The binder covers a largely helical face of its target, an RBP11-like dimerisation domain-containing protein of DNA-directed RNA polymerase from Enterocytozoonidae. Leucines, valines and isoleucines line this face, with charged residues around it and strands at one edge. All structures and changes in binding described here are computed, and none has been measured.

The target sequence is: MEQINEFRKIEIFKELCGSNSIDVKLNGEGHTAASVITERLVDMTEFAAYKIAHPTDSFVTIRIKTNENPIATFKKCVKSIVYDLNDLMEQVKNGC

The starting design, an 87-residue minibinder, is: PIKLLNNPRNRKILILVILDAIEDFTSTEEISEEEIEEVISPSFTNPDELLAALRKLENRLTKLRNELEGIDDTNLDAIVEDTEDDN

The predicted pose of the binder on its target:
């Protein structure tokens, strides 16, 4: 009766022209995660930006253009941020 | 004095986390050094509050990383075209 396979945290869409351009929809995320991700993605890609189509939406969409594998690049970006966040939290704990 | 501001990448993360915590999403592309000190210093001088905000973001991004690891990036056609017909 209920379909659970509609619950996708991450949905990926590709433009029709076969470019290395994708849209990544992140369900359950807002400005904070999207800003941190795109700020770093800009340094790793030719283009990265996010949008929230309606202010009340519970999702963001990140558009990525790169000459490399855009999904692999996105994975690398998120891993890098998590690593830096853990390093930052250790510095806070160690007491400045 | 917080040494965390010496690292540019850590500084940007801190700015975004603090701006989210005070719900002030002004344009982040033109935040000067004076504006950073005026916004950040009075709002997040407590290490415990800063750590809690950072951990919240880390938890969210770790879950995202784990979800991403489940996505096959070696076959872009299968991943992109199969966003609706995954069995």
């Amino acid at each position: 009766m209920e379909q659970i396979n509609e619950f996708r945290k991450i949905e990926i869409f590709k433009e029709l022209c076969g470019s290395n351009s994708i849209d990544v929809k992140l369900n359950g995320e807002g400005h904070t995660a999207a800003s941190v991700i795109t700020e770093r993605l800009v340094d790793m890609t030719e283009f990265a930006a996010y949008k929230i189509a309606h202010p009340t939406d519970s999702f963001v969409t990140i558009r990525i253009k790169t000459n490399e594998n855009p999904i692999a690049t996105f994975k690398k970006c998120v891993k890098s941020i998590v690593y830096d966040l853990n390093d930052l939290m250790e510095q806070v704990k160690n007491g400045c | 004095p917080i040494k965390l501001l010496n690292n540019p990448r850590n500084r940007k993360i801190l700015i975004l986390v603090i701006l989210d915590a005070i719900e002030d999403f002004t344009s982040t592309e033109e935040i000067s050094e004076e504006e950073i000190e005026e916004v950040i210093s009075p709002s997040f001088t407590n290490p415990d509050e800063l750590l809690a905000a950072l951990r919240k973001l880390e938890n969210r991004l770790t879950k995202l990383r784990n979800e991403l690891e489940g996505i096959d990036d070696t076959n872009l056609d299968a991943i992109v075209e199969d966003t609706e017909d995954d069995n």

The binder lays its second and fourth helices on this surface and trails a loop toward the strands. Each step makes substitutions in the best design so far, called the baseline.

What happens with R60N and L61I in the binder's fourth helix, where R60 bonds to the target's G28 backbone and E29, and L61 rests on its I37 and I81? Predicted binding is about the same, and the baseline stays. N60 trades the salt bridge for a hydrogen bond to E29, while I61 also reaches the target's V82 and L85. Losses and gains may cancel.

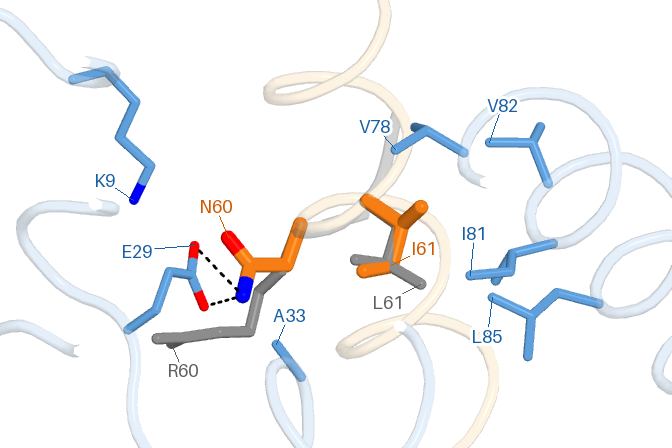
R60N and L61I near the target's E29, I81, V82 and L85, with old side chains gray, new ones orange and target residues blue. Here and below, any dashes link polar atoms that lie close in one sampled model; the text goes by what most predictions agree on, which may be fewer bonds.

Does L50I matter, given that the binder's L50 leans on the target's V92? It makes no real difference to the prediction and is not kept. I50 still meets V92, which suggests that either aliphatic shape serves here.

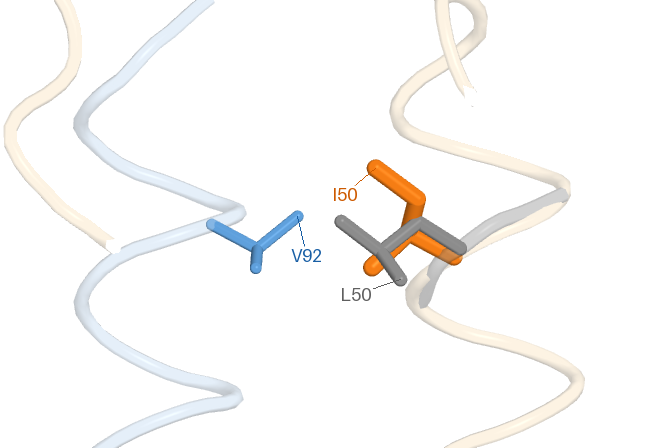
L50I beside the target's V92.

How does the binder fare with L16Y, in the second helix against the target's S35 and V36, plus L64I, in the fourth against its K9, I10 and L26? It comes out level with the baseline, which stands. Y16 adds a hydrogen bond to the target's E39, and I64 keeps L26 but exchanges K9 and I10 for E29 and V78. An extra hydrogen bond may be worth little when water can supply the same thing.

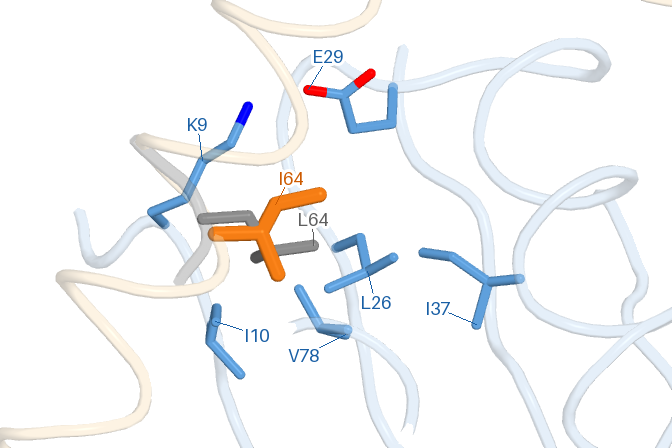
L64I among the target's K9, I10, L26, E29 and V78.

What about I71V and D73E in the trailing loop? The binder's I71 touches the target's I10 and I12, D73 forms a salt bridge with its K75, and their backbones bond to K75 and N69 respectively. Predicted binding is essentially unchanged, so neither is kept. V71 lets go of I10 and I12 and meets the target's I71 instead. Both backbone bonds and the salt bridge survive, perhaps enough to hold the loop.

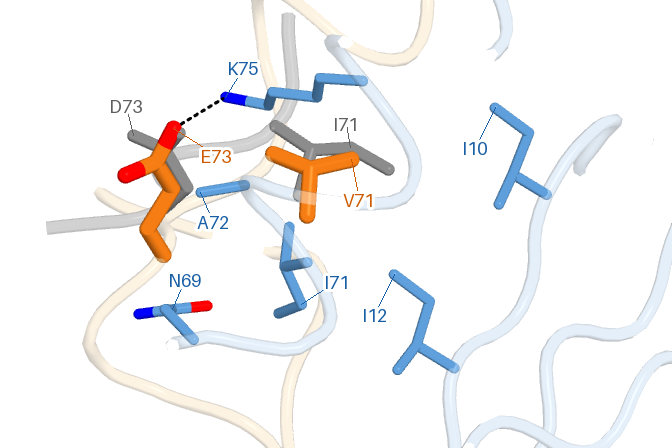
I71V and D73E with the target's I10, I12, N69, I71 and K75.

The binder's R65 lies against the target's K79, so what does reversing its charge with R65E do? The modelled interface neither improves nor deteriorates, and the baseline holds. E65 touches K79 without forming a salt bridge. Opposite charges apparently need more than proximity to help.

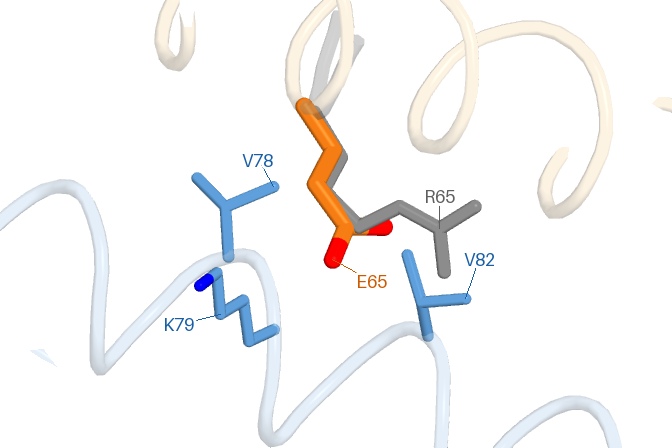
R65E near the target's V78, K79 and V82.

And R55E, where the binder's arginine sits close to the like charge of the target's K93? This step finishes about even in the prediction and is set aside. E55 removes the repulsion and touches the target's M89, while the binder's L51 loses the target's V92. The repulsion may be mild, since water screens exposed charges.

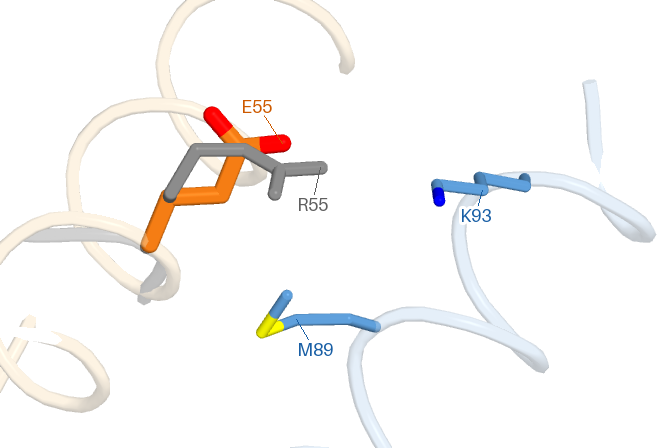
R55E with the target's M89 and K93.

What follows from D73P, replacing the loop aspartate that engages the target's N69, I71 and K75? Predicted binding holds steady, and the proline is not adopted. P73 retains only the contact with the target's I71, so the salt bridge and backbone bond at this position seem dispensable.

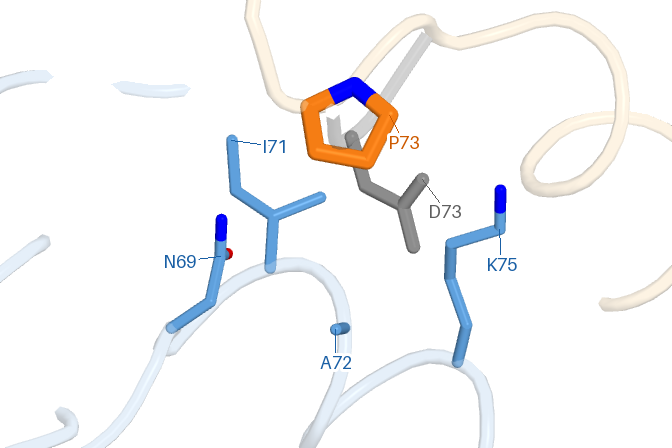
D73P near the target's N69, I71, A72 and K75.

Suppose the same aspartate changes through D73K, together with L76S at a binder leucine that touches the target's I71: what then? The prediction hardly moves, and the baseline remains. Neither new residue keeps a lasting hold on the target, but the binder's D72 takes over the salt bridge to K75. This acid-rich loop seems able to rearrange and compensate.

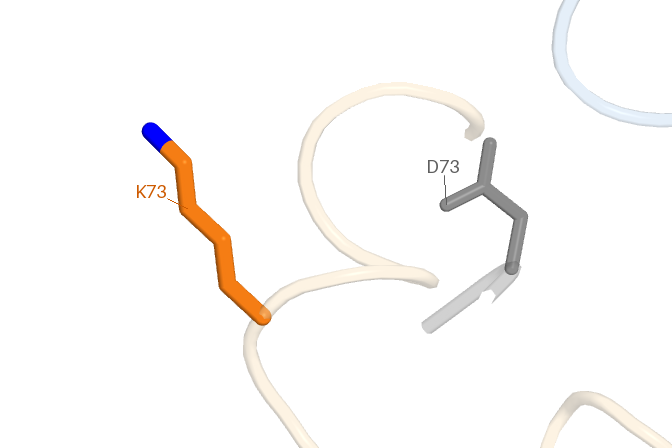
D73K, with the old binder overlaid on the new pose and no target residue near enough to draw.

Where do E67L and I71V lead, when the binder's E67 contacts the target's K9 and I10, and its I71 the target's I10 and I12? The pair ties with the baseline in the prediction and is dropped. L67 touches only K9, and V71 keeps just its backbone bond to the target's K75. These side-chain contacts along the strand edge probably contribute little.

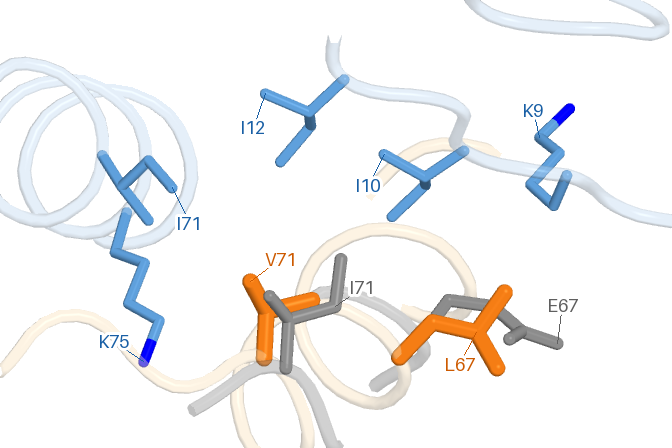
E67L and I71V with the target's K9, I10, I12 and K75.

Can A78N, at a binder loop position with no persistent target contact, have an effect? Predicted binding is much as before, and the alanine stays. N78 finds no partner either, as one would expect of a side chain facing solvent.

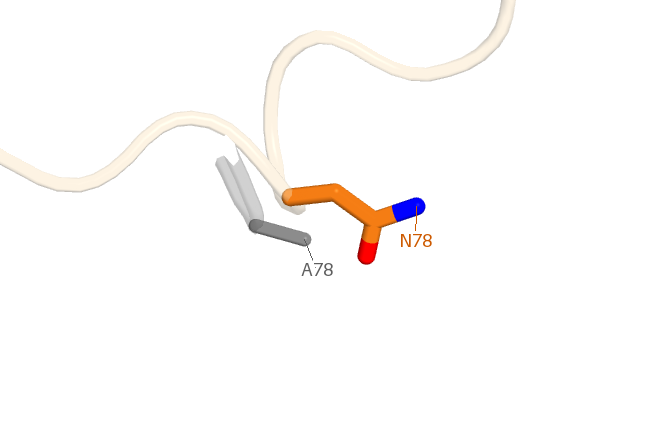
A78N, with no target residue close enough to show.

What does L64I do alone, at the binder position that meets the target's K9, I10 and L26? It leaves predicted binding about where it was and is not retained. I64 gives up K9 and gains the target's E29 and V78. The branched side chain seems to redistribute contacts without fitting any better.

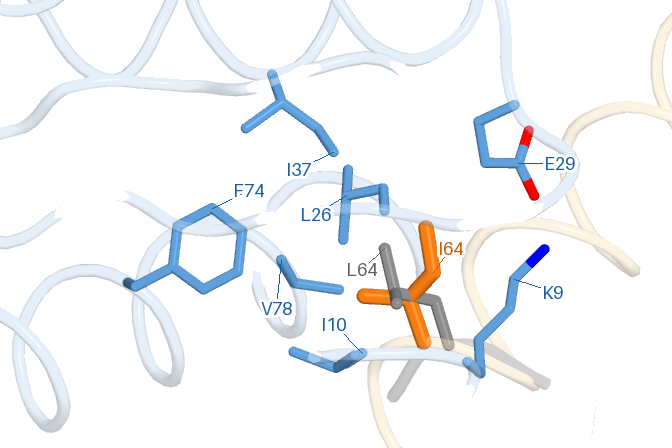
L64I surrounded by the target's I10, L26, E29 and V78.

What if L64I is joined by N10F, at a second-helix asparagine that touches only the target's L88? The result is a better predicted binder, and it becomes the baseline with both substitutions. F10 spreads across the target's D84, D87, L88 and Q91, while I64 meets L26, E29 and V78. The binder's R9 gains a salt bridge to the target's D87 and a backbone hydrogen bond with its R40, although the binder's K12 loses its bridge to E39.

Since L64I alone is neutral, N10F is the likely source of the gain, though it is not tested by itself. A phenyl ring can cover L88 and the carbon stems of the surrounding polar residues as a small amide cannot.

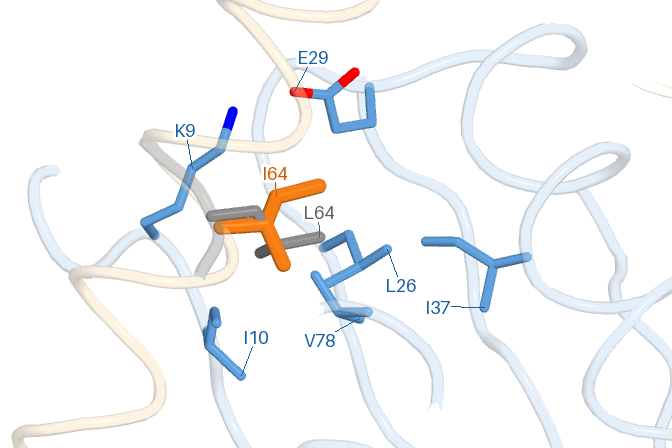
L64I in this pairing, with the target's L26, E29 and V78.

How does the new baseline respond to I15R, at a second-helix position with no stable target contact, plus D73P, at the aspartate engaging the target's N69, I71, A72 and K75? The design comes out behind in the prediction, and both are discarded. R15 forms a salt bridge with the target's E39 and P73 loses the one with K75. Elsewhere, the binder's R9 loses its bond to the target's R40, and its L54 leaves the target's L85. D73P was harmless on the earlier baseline, so suspicion falls on I15R, which may unsettle the helix despite its new charge pair.

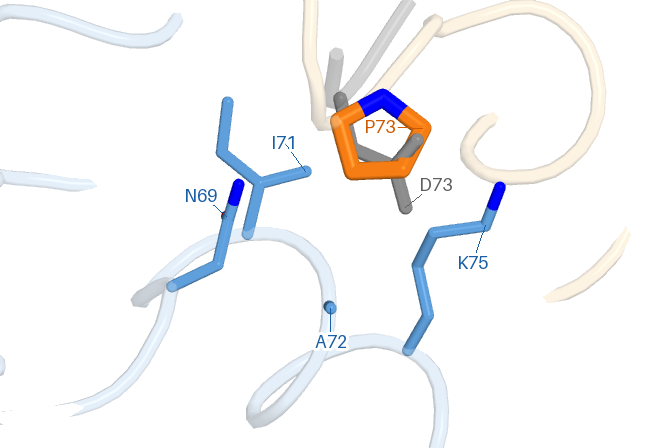
D73P in this pairing, near the target's N69, I71, A72 and K75.

The binder's L14 sits against the target's L88, so how does L14Y turn out? The modelled interface deteriorates, and the leucine stays. Y14 makes no lasting target contact, and the binder's L54 again parts from the target's L85. A bulky ring with a polar tip probably fits poorly in the space that leucine fills.

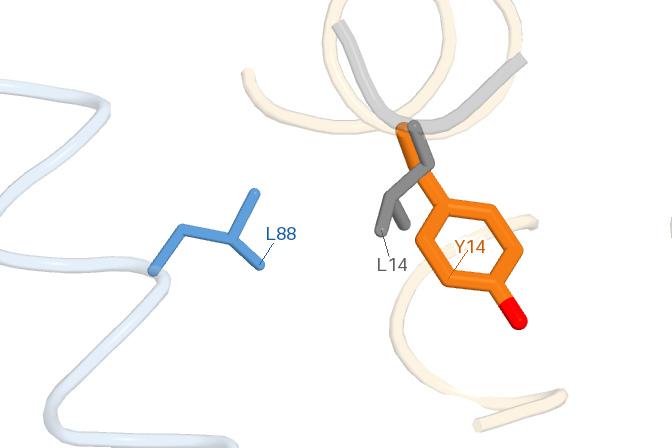
L14Y beside the target's L88.

What comes of L16F, over the target's S35 and V36, combined with D82W, at a binder loop position that has no regular partner? Predicted binding is effectively unchanged, and neither is carried forward. F16 extends to the target's E39, and W82 finds its F13. Added aromatic contact at these sites seems to bring no net benefit.

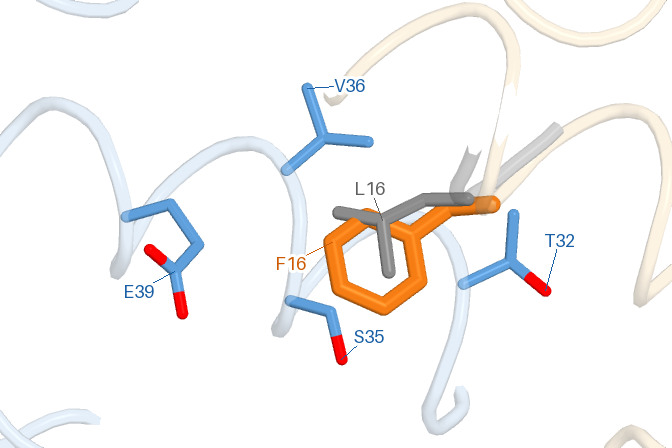
L16F with the target's T32, S35, V36 and E39.

What is the effect of F10Y, at the binder ring covering the target's D84, D87, L88 and Q91, along with I71A, at the loop residue holding its I10, I12 and K75? Together they are predicted to weaken binding, so the baseline is kept. Y10 hydrogen-bonds to D87 but leaves Q91, and the binder's R9 loses its salt bridge to D87. A71 loses its hold on the target, and the backbone bond from the binder's L68 to K75 goes too. The hydroxyl may compete with R9, or alanine may be too small to seat the loop where valine sufficed; this step cannot separate the two.

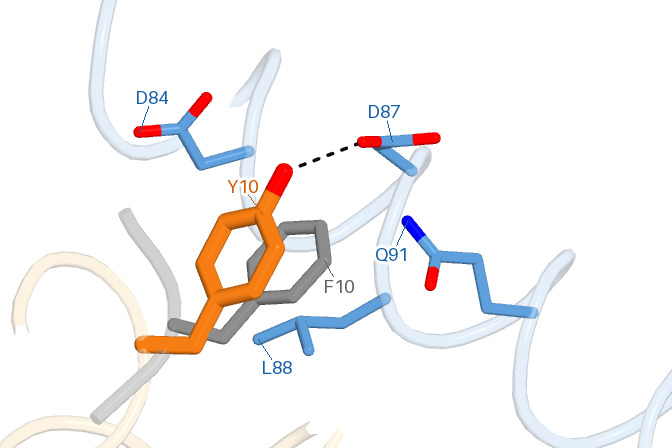
F10Y with the target's D84, D87, L88 and Q91.

Does anything shift with L16I, again over the target's S35 and V36, and I79N, at a binder loop residue that only grazes the target's K14 and I71? The design draws level in the prediction and does not replace the baseline. I16 adds the target's T32, while N79 drifts out of contact. Position 16 appears to accept various sizeable, mostly nonpolar side chains, and the light touch at 79 seems expendable.

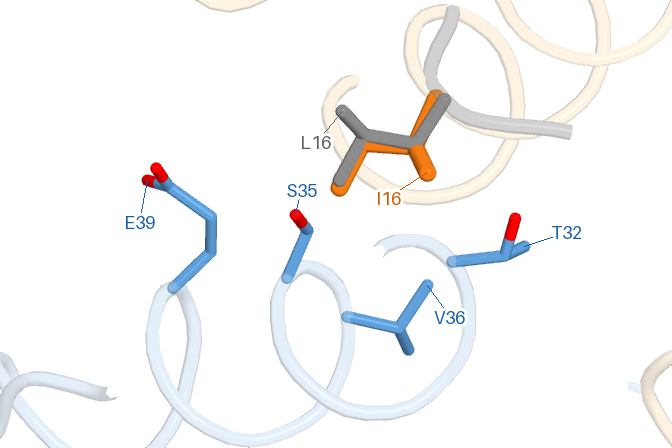
L16I near the target's T32, S35, V36 and E39.

How do L14Q and E84I play out, given that the binder's L14 contacts the target's L88 and its loop residue E84 pairs with the target's R8? They yield a poorer predicted binder and are rejected. Q14 still touches L88, but I84 has no partner, and the binder's L54 slips off the target's L85. Placing an amide against a hydrophobic patch is a plausible cost, in keeping with L14Y, though the lost salt bridge could also be responsible.

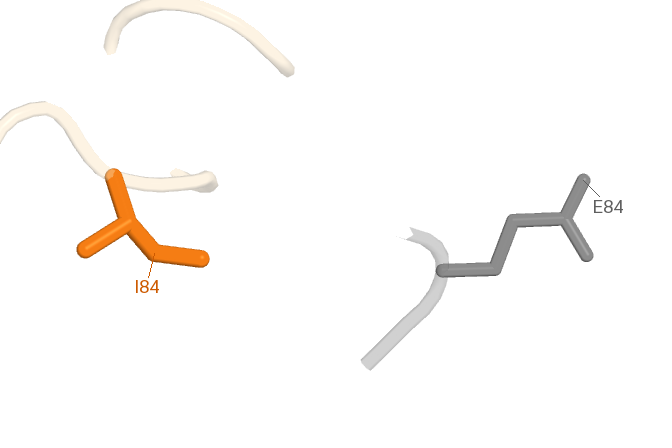
E84I, with the old binder superimposed on the new pose and no target residue within drawing range.

What about P1S, at the binder's N-terminal proline, which just brushes the target's C-terminal C96? Predicted binding is improved, and the serine enters the baseline. S1 settles against C96, and their backbones form a hydrogen bond. Without the proline ring, the end of the chain may be freer to adopt the geometry that this bond needs.

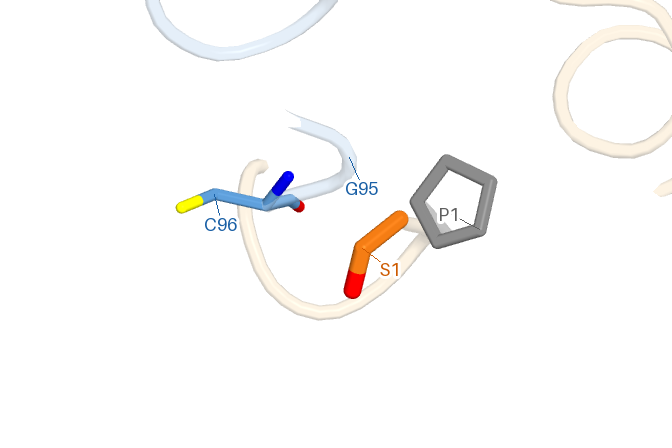
P1S beside the target's G95 and C96.

The best design overall carries P1S, N10F and L64I. It is a far better predicted binder than the starting design, and its interface is modelled with confidence.

Its sequence is: SIKLLNNPRFRKILILVILDAIEDFTSTEEISEEEIEEVISPSFTNPDELLAALRKLENRLTKIRNELEGIDDTNLDAIVEDTEDDN

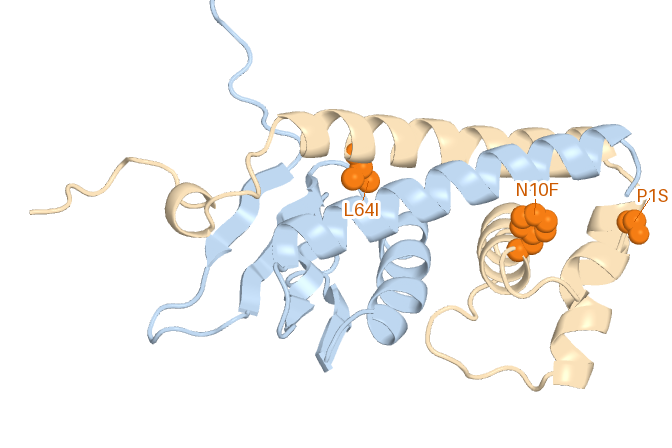
The whole final complex, with the target pale blue, the binder pale orange and the side chains that differ from the start as orange spheres.

For this target, the predictions favor a hydrophobic cover over its L85, L88, M89 and V92, supplied by the binder's F10, I13, L14, L50, L51, L54 and L57. The binder's L61, I64 and L68 continue that cover toward the target's I81, V78 and F74. Phenylalanine is the favored residue at binder position 10, leucine at 14, and serine at 1, where the backbone meets the target's C96. Leucine and isoleucine serve equally at 50 and 64, and position 16 also accepts aromatic rings. Around the edges, the binder's R9, D20 and R60 provide polar links to the target's D84 and D87, T32, and E29, respectively.

The predictions argue against tyrosine at binder position 14. They also suggest caution with glutamine at 14, arginine at 15, tyrosine at 10, alanine at 71 and removing the acid at 84, although each of these was tried only with a second substitution. Reversing the charge at 55 or 65, or varying 73 and 78 in the trailing loop, brings no predicted gain. The modelled gains come at the binder's N-terminal end, where it meets the target's last helix and tail.